# Reshaping a minibinder against a putative lambda recombination protein

The starting design is a three-helix minibinder of 67 residues, set against a putative lambda recombination protein from a viral metagenome, possibly just one domain of it.

Target: MLKSKRDALQSKSRLSKEESNGNLPRKKKQASKKTIKDRTWRAFSKYIRLRDCLKTTGTVTHGKCITCGKLLSITFCDAGHFVSRRYNSTLFDERNVHIQCRYCNRFLNGNLLEYRRQIIRLYGEGIDIELEDKATEITKLGVEDLTNIEKYYKIKVEEFIRGVE

Starting design: MTEEEIEELLDRFVEVSEKLKEEGVSAEVALEALSEWNQLEDILSDPDSNASPELKERIEKFLNYLG

This is the structural model for those sequences.
Amino acid sequence: MLKSKRDALQSKSRLSKEESNGNLPRKKKQASKKTIKDRTWRAFSKYIRLRDCLKTTGTVTHGKCITCGKLLSITFCDAGHFVSRRYNSTLFDERNVHIQCRYCNRFLNGNLLEYRRQIIRLYGEGIDIELEDKATEITKLGVEDLTNIEKYYKIKVEEFIRGVE
Amino acid sequence: MTEEEIEELLDRFVEVSEKLKEEGVSAEVALEALSEWNQLEDILSDPDSNASPELKERIEKFLNYLG
């Protein structure tokens, strides 16, 4: 028996402790699904920041907040969602995520009235309904799915860096 | 990379990231930041890296702080 579901949920935030039996070789440590999902999101977010800096300012250093237009550093901005992050079906949809200042994203809860106007401007009428409809789809993101998404966005960013240099 | 070299990488990334708050910063600074960011992400995902758990926690904390 590897682990009860309670022990898995309570097994600290990160590290597993060595136990008595069932020992596998200790050279490898597998990341939790949460860790992999966080890593995947950061890779996606980095691509979004680069995309929006180029689109809104023509630079790789700064971009404009999707909702209020404030100039933001590529390293100090949020990747804000139109449809909530709780829906896997739209979590990594490039049309659903744009750079946003922390005031609009966190204090104004995404500034969604303005966000809706902006995505319609960017992608055409009906995109807002399409994304909202997509969010109602049941989508499972397994470790393999997340790993593939992470690799995809890491490669896109790395290829861009090499191409610009 | 040794743990000391990884710590120096994090320190450089912090410094370059702060530079990017300013306007008028060159594209080369941003490209350096993106490259260092990618290296730090690779270190977080590599179970065989020389970074201690404490250093990995510092790296992850800073990357999450960026937004």

Binder helices 1 and 3 meet a target loop at Thr75 and Phe76. Helix 2 lays Leu31 and Leu34 against target Ile161 and points acidic side chains toward target Arg42 and Lys154. All structures and binding outcomes here are computer predictions, not measurements.

## Glutamate in place of Ala30, valine in place of Leu66

How do these substitutions in helices 2 and 3 affect binding?

Result: Predicted affinity is far lower, and no reliable pose emerges. Ala30 originally rests on target Val60 and Thr61, and Leu66 on target Thr75 and Phe76. Burying a charge or shortening the leucine could each be costly.

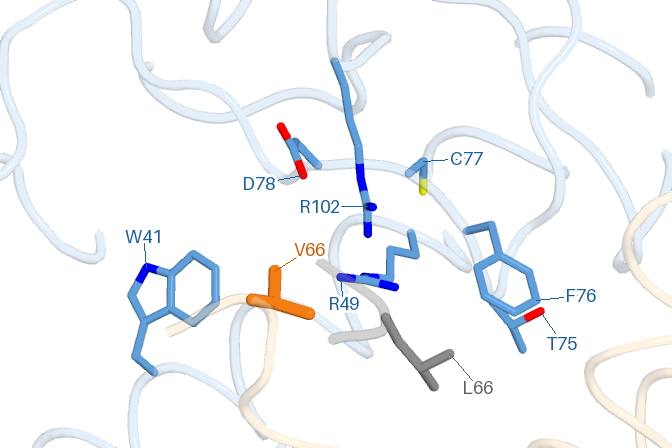
Valine in place of Leu66, overlaid on the earlier pose near target Thr75 and Phe76, with the old side chain gray, the new orange and target residues blue. In every panel, a dashed line is a polar contact in that particular model; only those that persist from model to model count as bonds in the text.

## Tyrosine in place of Leu20, serine in place of Glu22, methionine in place of Asn38

What happens when helix 1, the following loop and helix 2 change together?

Result: The design is predicted to bind much worse. The binder shifts, positions 20 and 22 lose their backbone hydrogen bonds to target His62, and Met38 cannot make asparagine's hydrogen bond to target Lys46. Tyrosine may be too bulky for the leucine's place against target Thr61.

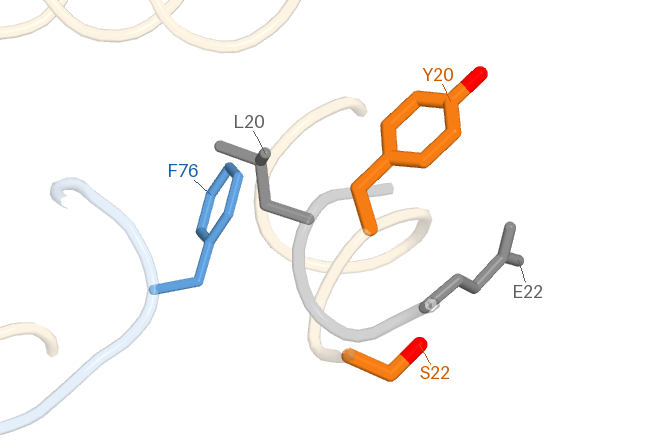
Tyrosine in place of Leu20 and serine in place of Glu22 near target Phe76, with the old binder overlaid on the new pose.

## Proline in place of Ala27, glutamine in place of Leu66

How does the binder take a proline in helix 2 and an amide in helix 3?

Result: Predicted affinity decreases sharply. Proline, like alanine, only grazes the target. Gln66 keeps target Phe76 but gives up packing on target Thr75, as does binder Ser17, so a looser hold on that loop may contribute.

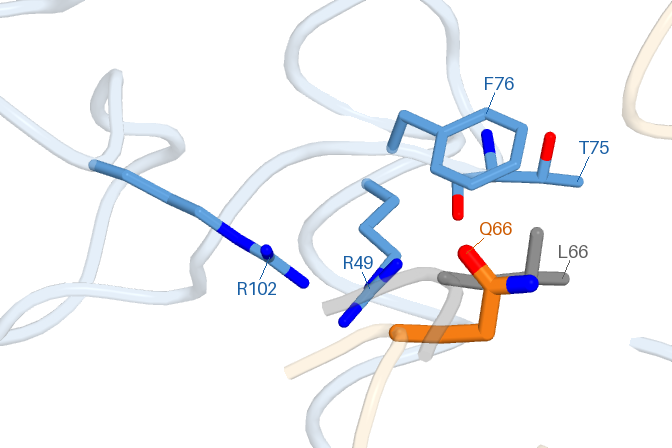
Glutamine in place of Leu66, beside target Arg49, Thr75, Phe76 and Arg102.

## Serine in place of Val25, aspartate in place of Glu41

Do a polar loop residue and a shorter acid matter?

Result: Predicted affinity is essentially unchanged. Position 25 hardly reaches the target either way. Asp41 forms salt bridges with target Arg42 and Lys46, where glutamate reaches only the arginine, but it loses packing on that arginine. The starting design remains the working design.

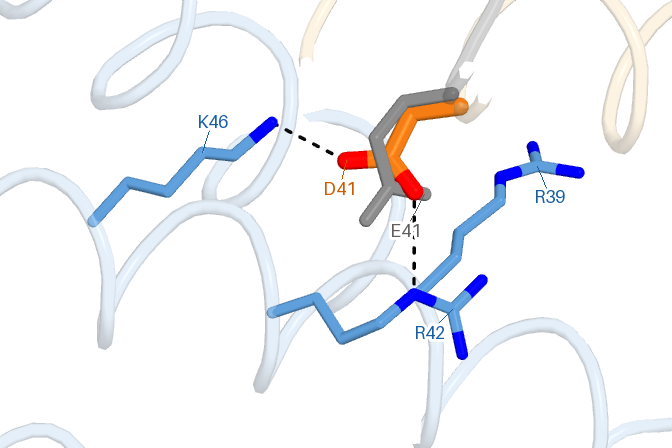
Aspartate in place of Glu41, with target Arg39, Arg42 and Lys46.

## Histidine in place of Glu18, proline in place of Ala27, glycine in place of Ser35

What comes of these substitutions in helices 1 and 2?

Result: This design is predicted to bind worse. His18 gains packing on target Phe76, while binder Glu23 leaves target Leu71. The contacts explain little, though proline and glycine can both destabilize a helix.

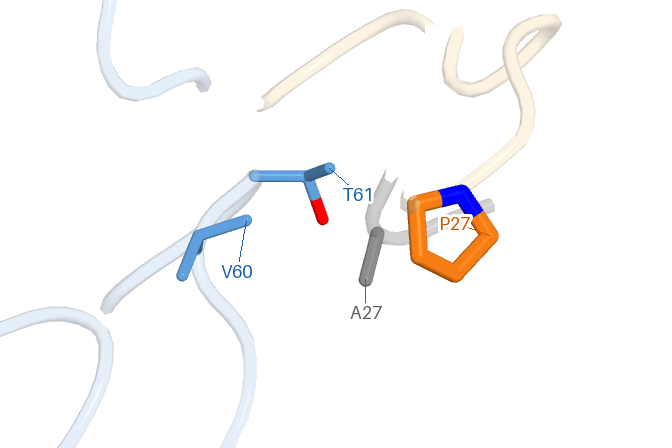
Proline in place of Ala27, near target Val60 and Thr61.

## Aspartate in place of Glu41, alanine in place of Ser45

How does the shorter acid fare with an alanine one turn away?

Result: Predicted affinity is higher, and this becomes the working design. Asp41 again bridges target Arg42 and Lys46, now keeping its packing, and Ala45 settles against target Arg39, which serine only brushes. Since Asp41 brings no gain alongside Ser25, the helix-favoring alanine may matter, alone or in combination.

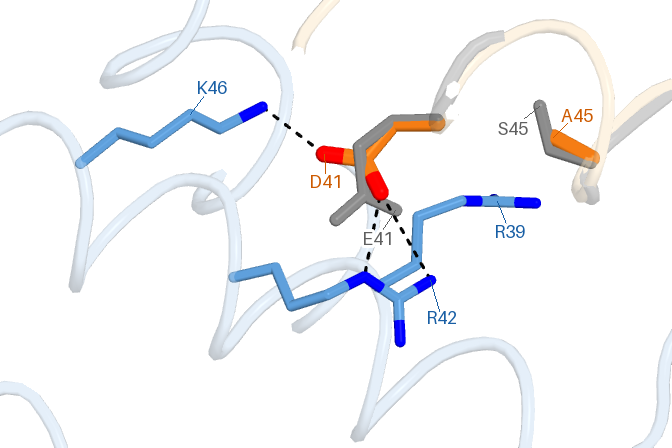
Aspartate in place of Glu41 and alanine in place of Ser45 by target Arg39, Arg42 and Lys46, with the old binder overlaid on the new pose.

## Alanine in place of Ser17, valine in place of Leu31, arginine in place of Ser35

What do two nonpolar substitutions and a new positive charge do?

Result: Predicted affinity increases, and all three are carried forward. Ser35 has no lasting contact, whereas Arg35 lies on target Ile161 and pairs with target Glu165, suiting a partly greasy, partly acidic surface. Val31 trades target Ile161 for Val164 and Glu165, and Ala17 adds a backbone hydrogen bond to target Thr75. The credit cannot be divided.

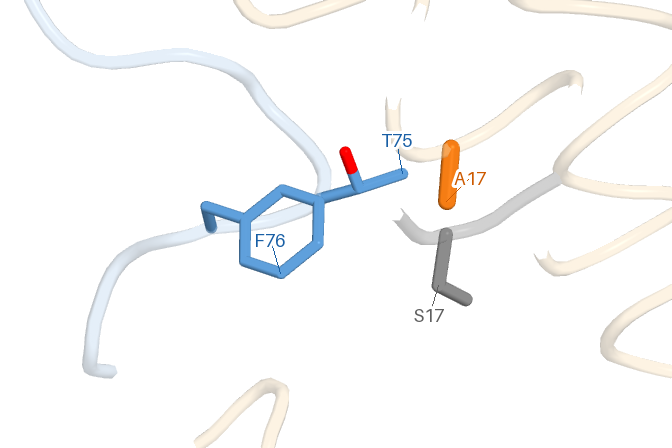
Alanine in place of Ser17, beside target Thr75 and Phe76.

## Valine in place of Leu20, phenylalanine in place of Leu34, tyrosine in place of Leu44

What follows from exchanging three leucines?

Result: Predicted affinity is much lower. Val20 loses the backbone hydrogen bonds to target His62 and Ser73, and binder Glu22 and Glu23 lose contacts too. Phe34 touches more of the target and Tyr44 stays peripheral, so the loosening around position 20 is a plausible cause.

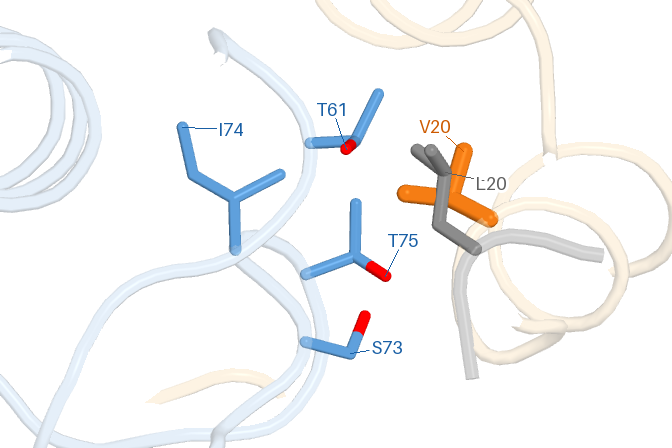
Valine in place of Leu20, with target Thr61, Ser73, Ile74 and Thr75.

## Lysine in place of Leu44, asparagine in place of Glu57, glutamine in place of Leu66

Where do three polar substitutions leave the design?

Result: It is predicted to bind about as well as the working design, which stays. Lys44 pairs with target Asp38 but sits near the like-charged target Arg42, and position 57 remains out of contact. Gln66 gains a backbone hydrogen bond with target Cys77, while it and Ala17 leave target Thr75 and Phe76. Gains and losses may cancel.

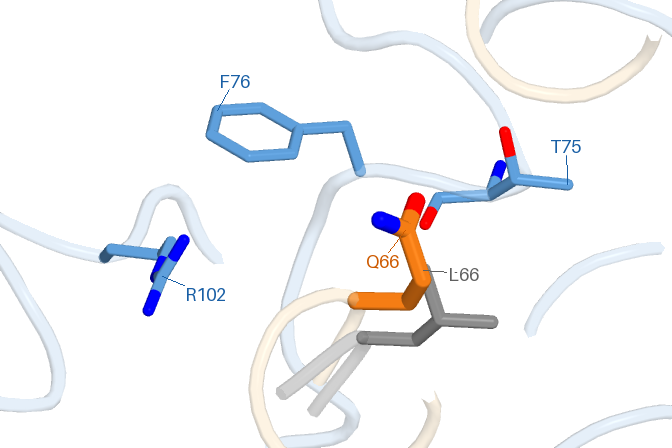
Glutamine in place of Leu66, near target Thr75, Phe76 and Arg102.

## Arginine in place of Glu18, alanine in place of Val31, phenylalanine in place of Leu34

What is the effect of reversing a charge and redistributing bulk?

Result: Predicted affinity decreases. Arg18 packs on target Phe76 just as glutamate does. Ala31 loses target Glu165, and binder Ala30 leaves target Thr61. Phe34 adds target Lys46 and Ile74, but touching more residues need not mean fitting better.

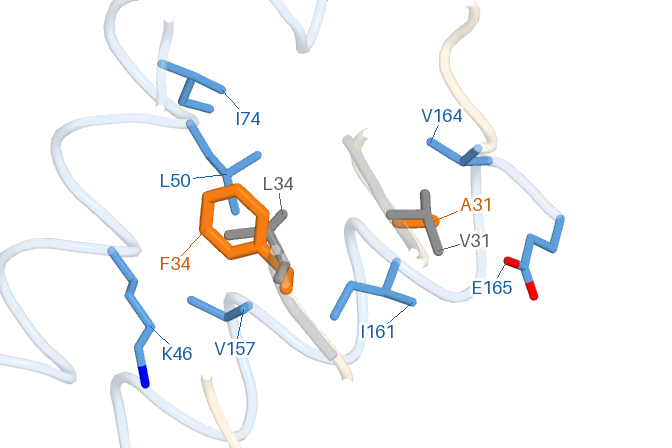
Phenylalanine in place of Leu34 and alanine in place of Val31, near target Leu50, Ile161 and Val164.

## Threonine in place of Ala17, serine in place of Arg35, glutamate in place of Asp41

What if two starting residues return, along with a threonine?

Result: The binder is predicted to bind worse. Ser35 gives up target Ile161 and Glu165, Glu41 no longer reaches target Lys46, and Thr17 loses target Phe76 and the hydrogen bond to target Thr75. Any of these losses could contribute.

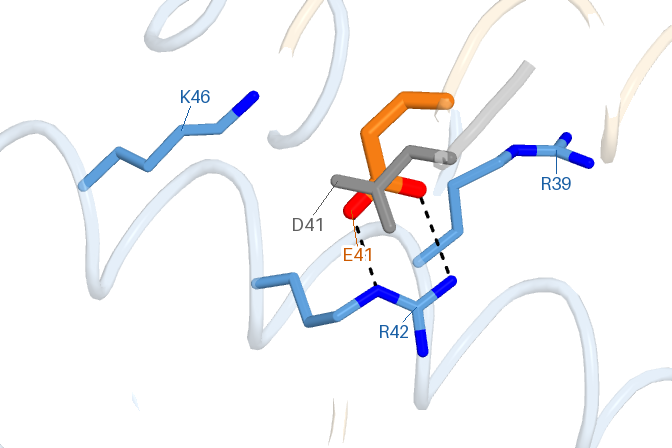
Glutamate in place of Asp41, with target Arg39, Arg42 and Lys46.

## Serine in place of Glu22, lysine in place of Leu44, tryptophan in place of Tyr65

How does a larger ring fare alongside two polar substitutions?

Result: Predicted affinity holds about level, and the working design stays. Ser22 keeps the hydrogen bond to target His62, as a backbone contact allows. Lys44 again meets both attraction and repulsion. Trp65 adds contacts with target Arg102 and Arg106, without net benefit to the design.

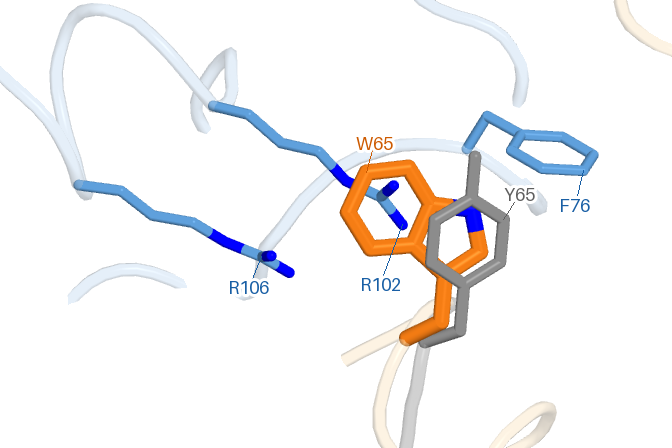
Tryptophan in place of Tyr65, beside target Phe76, Arg102 and Arg106.

## Arginine in place of Ala27, histidine in place of Tyr65, phenylalanine in place of Leu66

What do an arginine in helix 2 and two different rings in helix 3 bring?

Result: This combination is predicted to bind better and becomes the working design. Where alanine only skims the surface, Arg27 packs on target Val164 and hydrogen-bonds to its backbone. Binder Arg35 gains a salt bridge with target Glu158. His65 and Phe66 both leave target Phe76, though Phe66 keeps target Thr75. The gain may therefore come from helix 2, but no design isolates it.

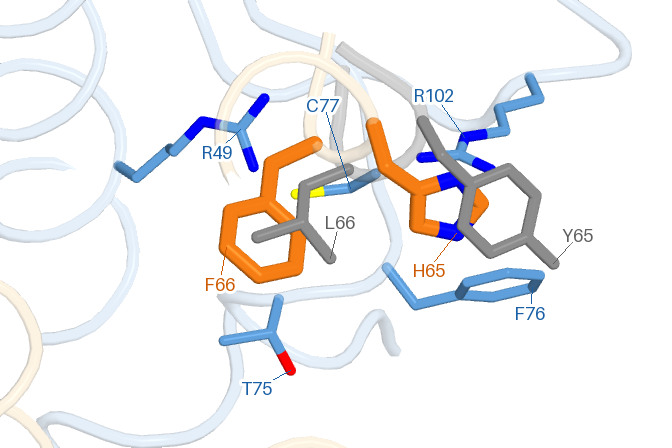
Phenylalanine in place of Leu66 and histidine in place of Tyr65, near target Arg49, Thr75 and Arg102.

## Leucine in place of Ala17, glutamine in place of Glu22, isoleucine in place of Glu60

What happens with a larger residue 17 and two fewer acids?

Result: Predicted affinity is far lower, with no dependable pose to inspect. Leucine may crowd target Thr75, against which Ala17 sits. Ile60 removes a repulsion from target Asp38 but also a salt bridge with target Arg42. Glu22 has little contact to lose.

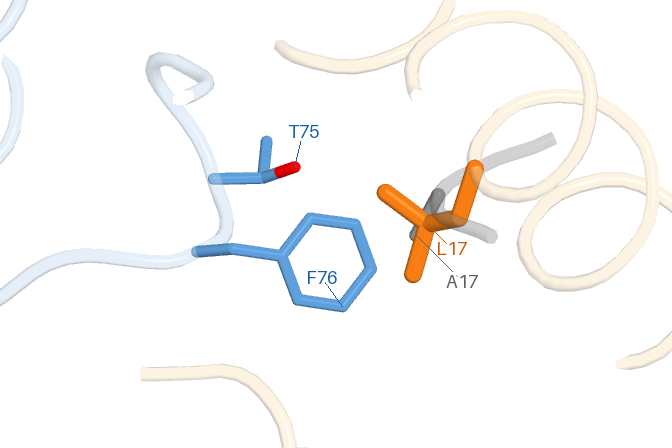
Leucine in place of Ala17, near target Thr75 and Phe76.

## Serine in place of Arg35, aspartate in place of Trp37, histidine in place of Phe66

How does the design respond to three smaller polar side chains?

Result: It is predicted to bind much worse, and its placement is uncertain. Serine cannot replace Arg35's salt bridges, and aspartate lacks the broad face that Trp37 lays on target Lys46, Ile74 and Thr75. Histidine also makes position 66 more polar beside target Thr75, so blame may be shared.

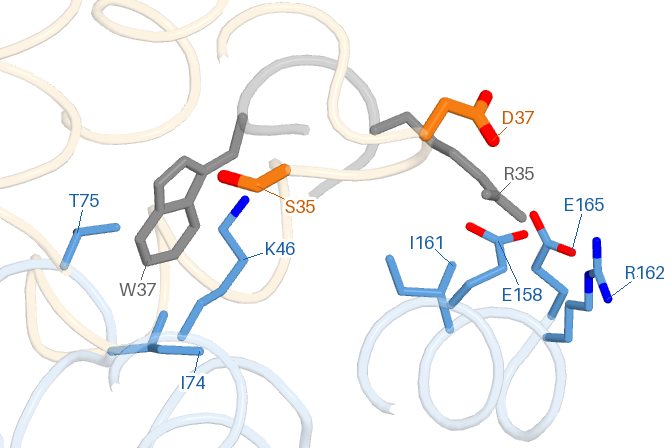
Aspartate in place of Trp37 and serine in place of Arg35, overlaid on the earlier pose near target Lys46, Ile74, Glu158 and Glu165.

## Alanine in place of Arg27, phenylalanine in place of Val31

What if bulk moves one turn along helix 2?

Result: Predicted affinity decreases steeply. Ala27 loses target Val164, and Phe31 moves from target Glu165 to Val60 and Ile161. The binder shifts and its Arg35 parts from target Glu158. The ring may displace the helix just as the arginine's hold is removed.

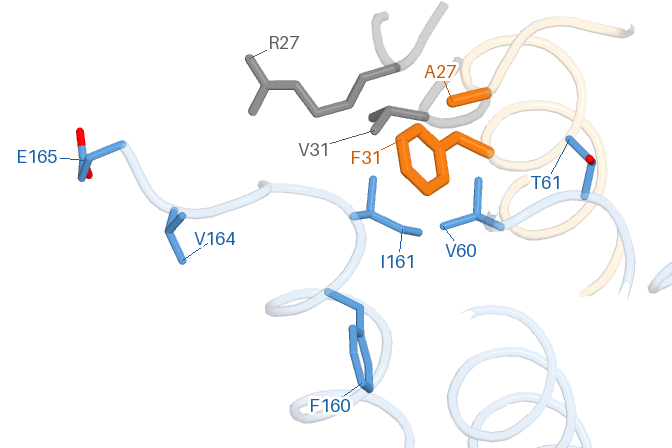
Phenylalanine in place of Val31 and alanine in place of Arg27, near target Val60, Ile161 and Val164.

## What this target wants from a binder

The best design combines Ala17, Arg27, Val31, Arg35, Asp41, Ala45, His65 and Phe66. It has a confidently modelled interface and is predicted to bind far better than the start.

Final design: MTEEEIEELLDRFVEVAEKLKEEGVSREVAVEALREWNQLDDILADPDSNASPELKERIEKFLNHFG

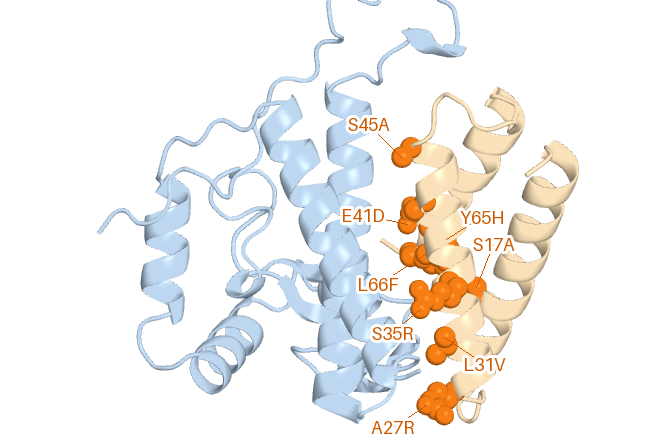
The final complex, with the target pale blue, the binder pale orange and side chains that differ from the start as orange spheres.

The predictions favor a helix 2 matched to the target's charges: arginines at 27 and 35 for the target's Val164 backbone, Glu158 and Glu165, and aspartates at 41 and 42 for target Arg42, Lys46 and Lys154. Nonpolar Val31, Leu34, Trp37 and Ala45 supply the packing.

Elsewhere they favor a small residue at 17 and phenylalanine at 66 against target Thr75, and leucine at 20, whose backbone bonds to target His62 and Ser73.

They lean against proline or glycine in helix 2, charge at 30, aromatic rings at 31 or 34, larger residues at 17, and replacing Leu20 or Trp37. Because the substitutions come in groups, each single-position preference remains an inference.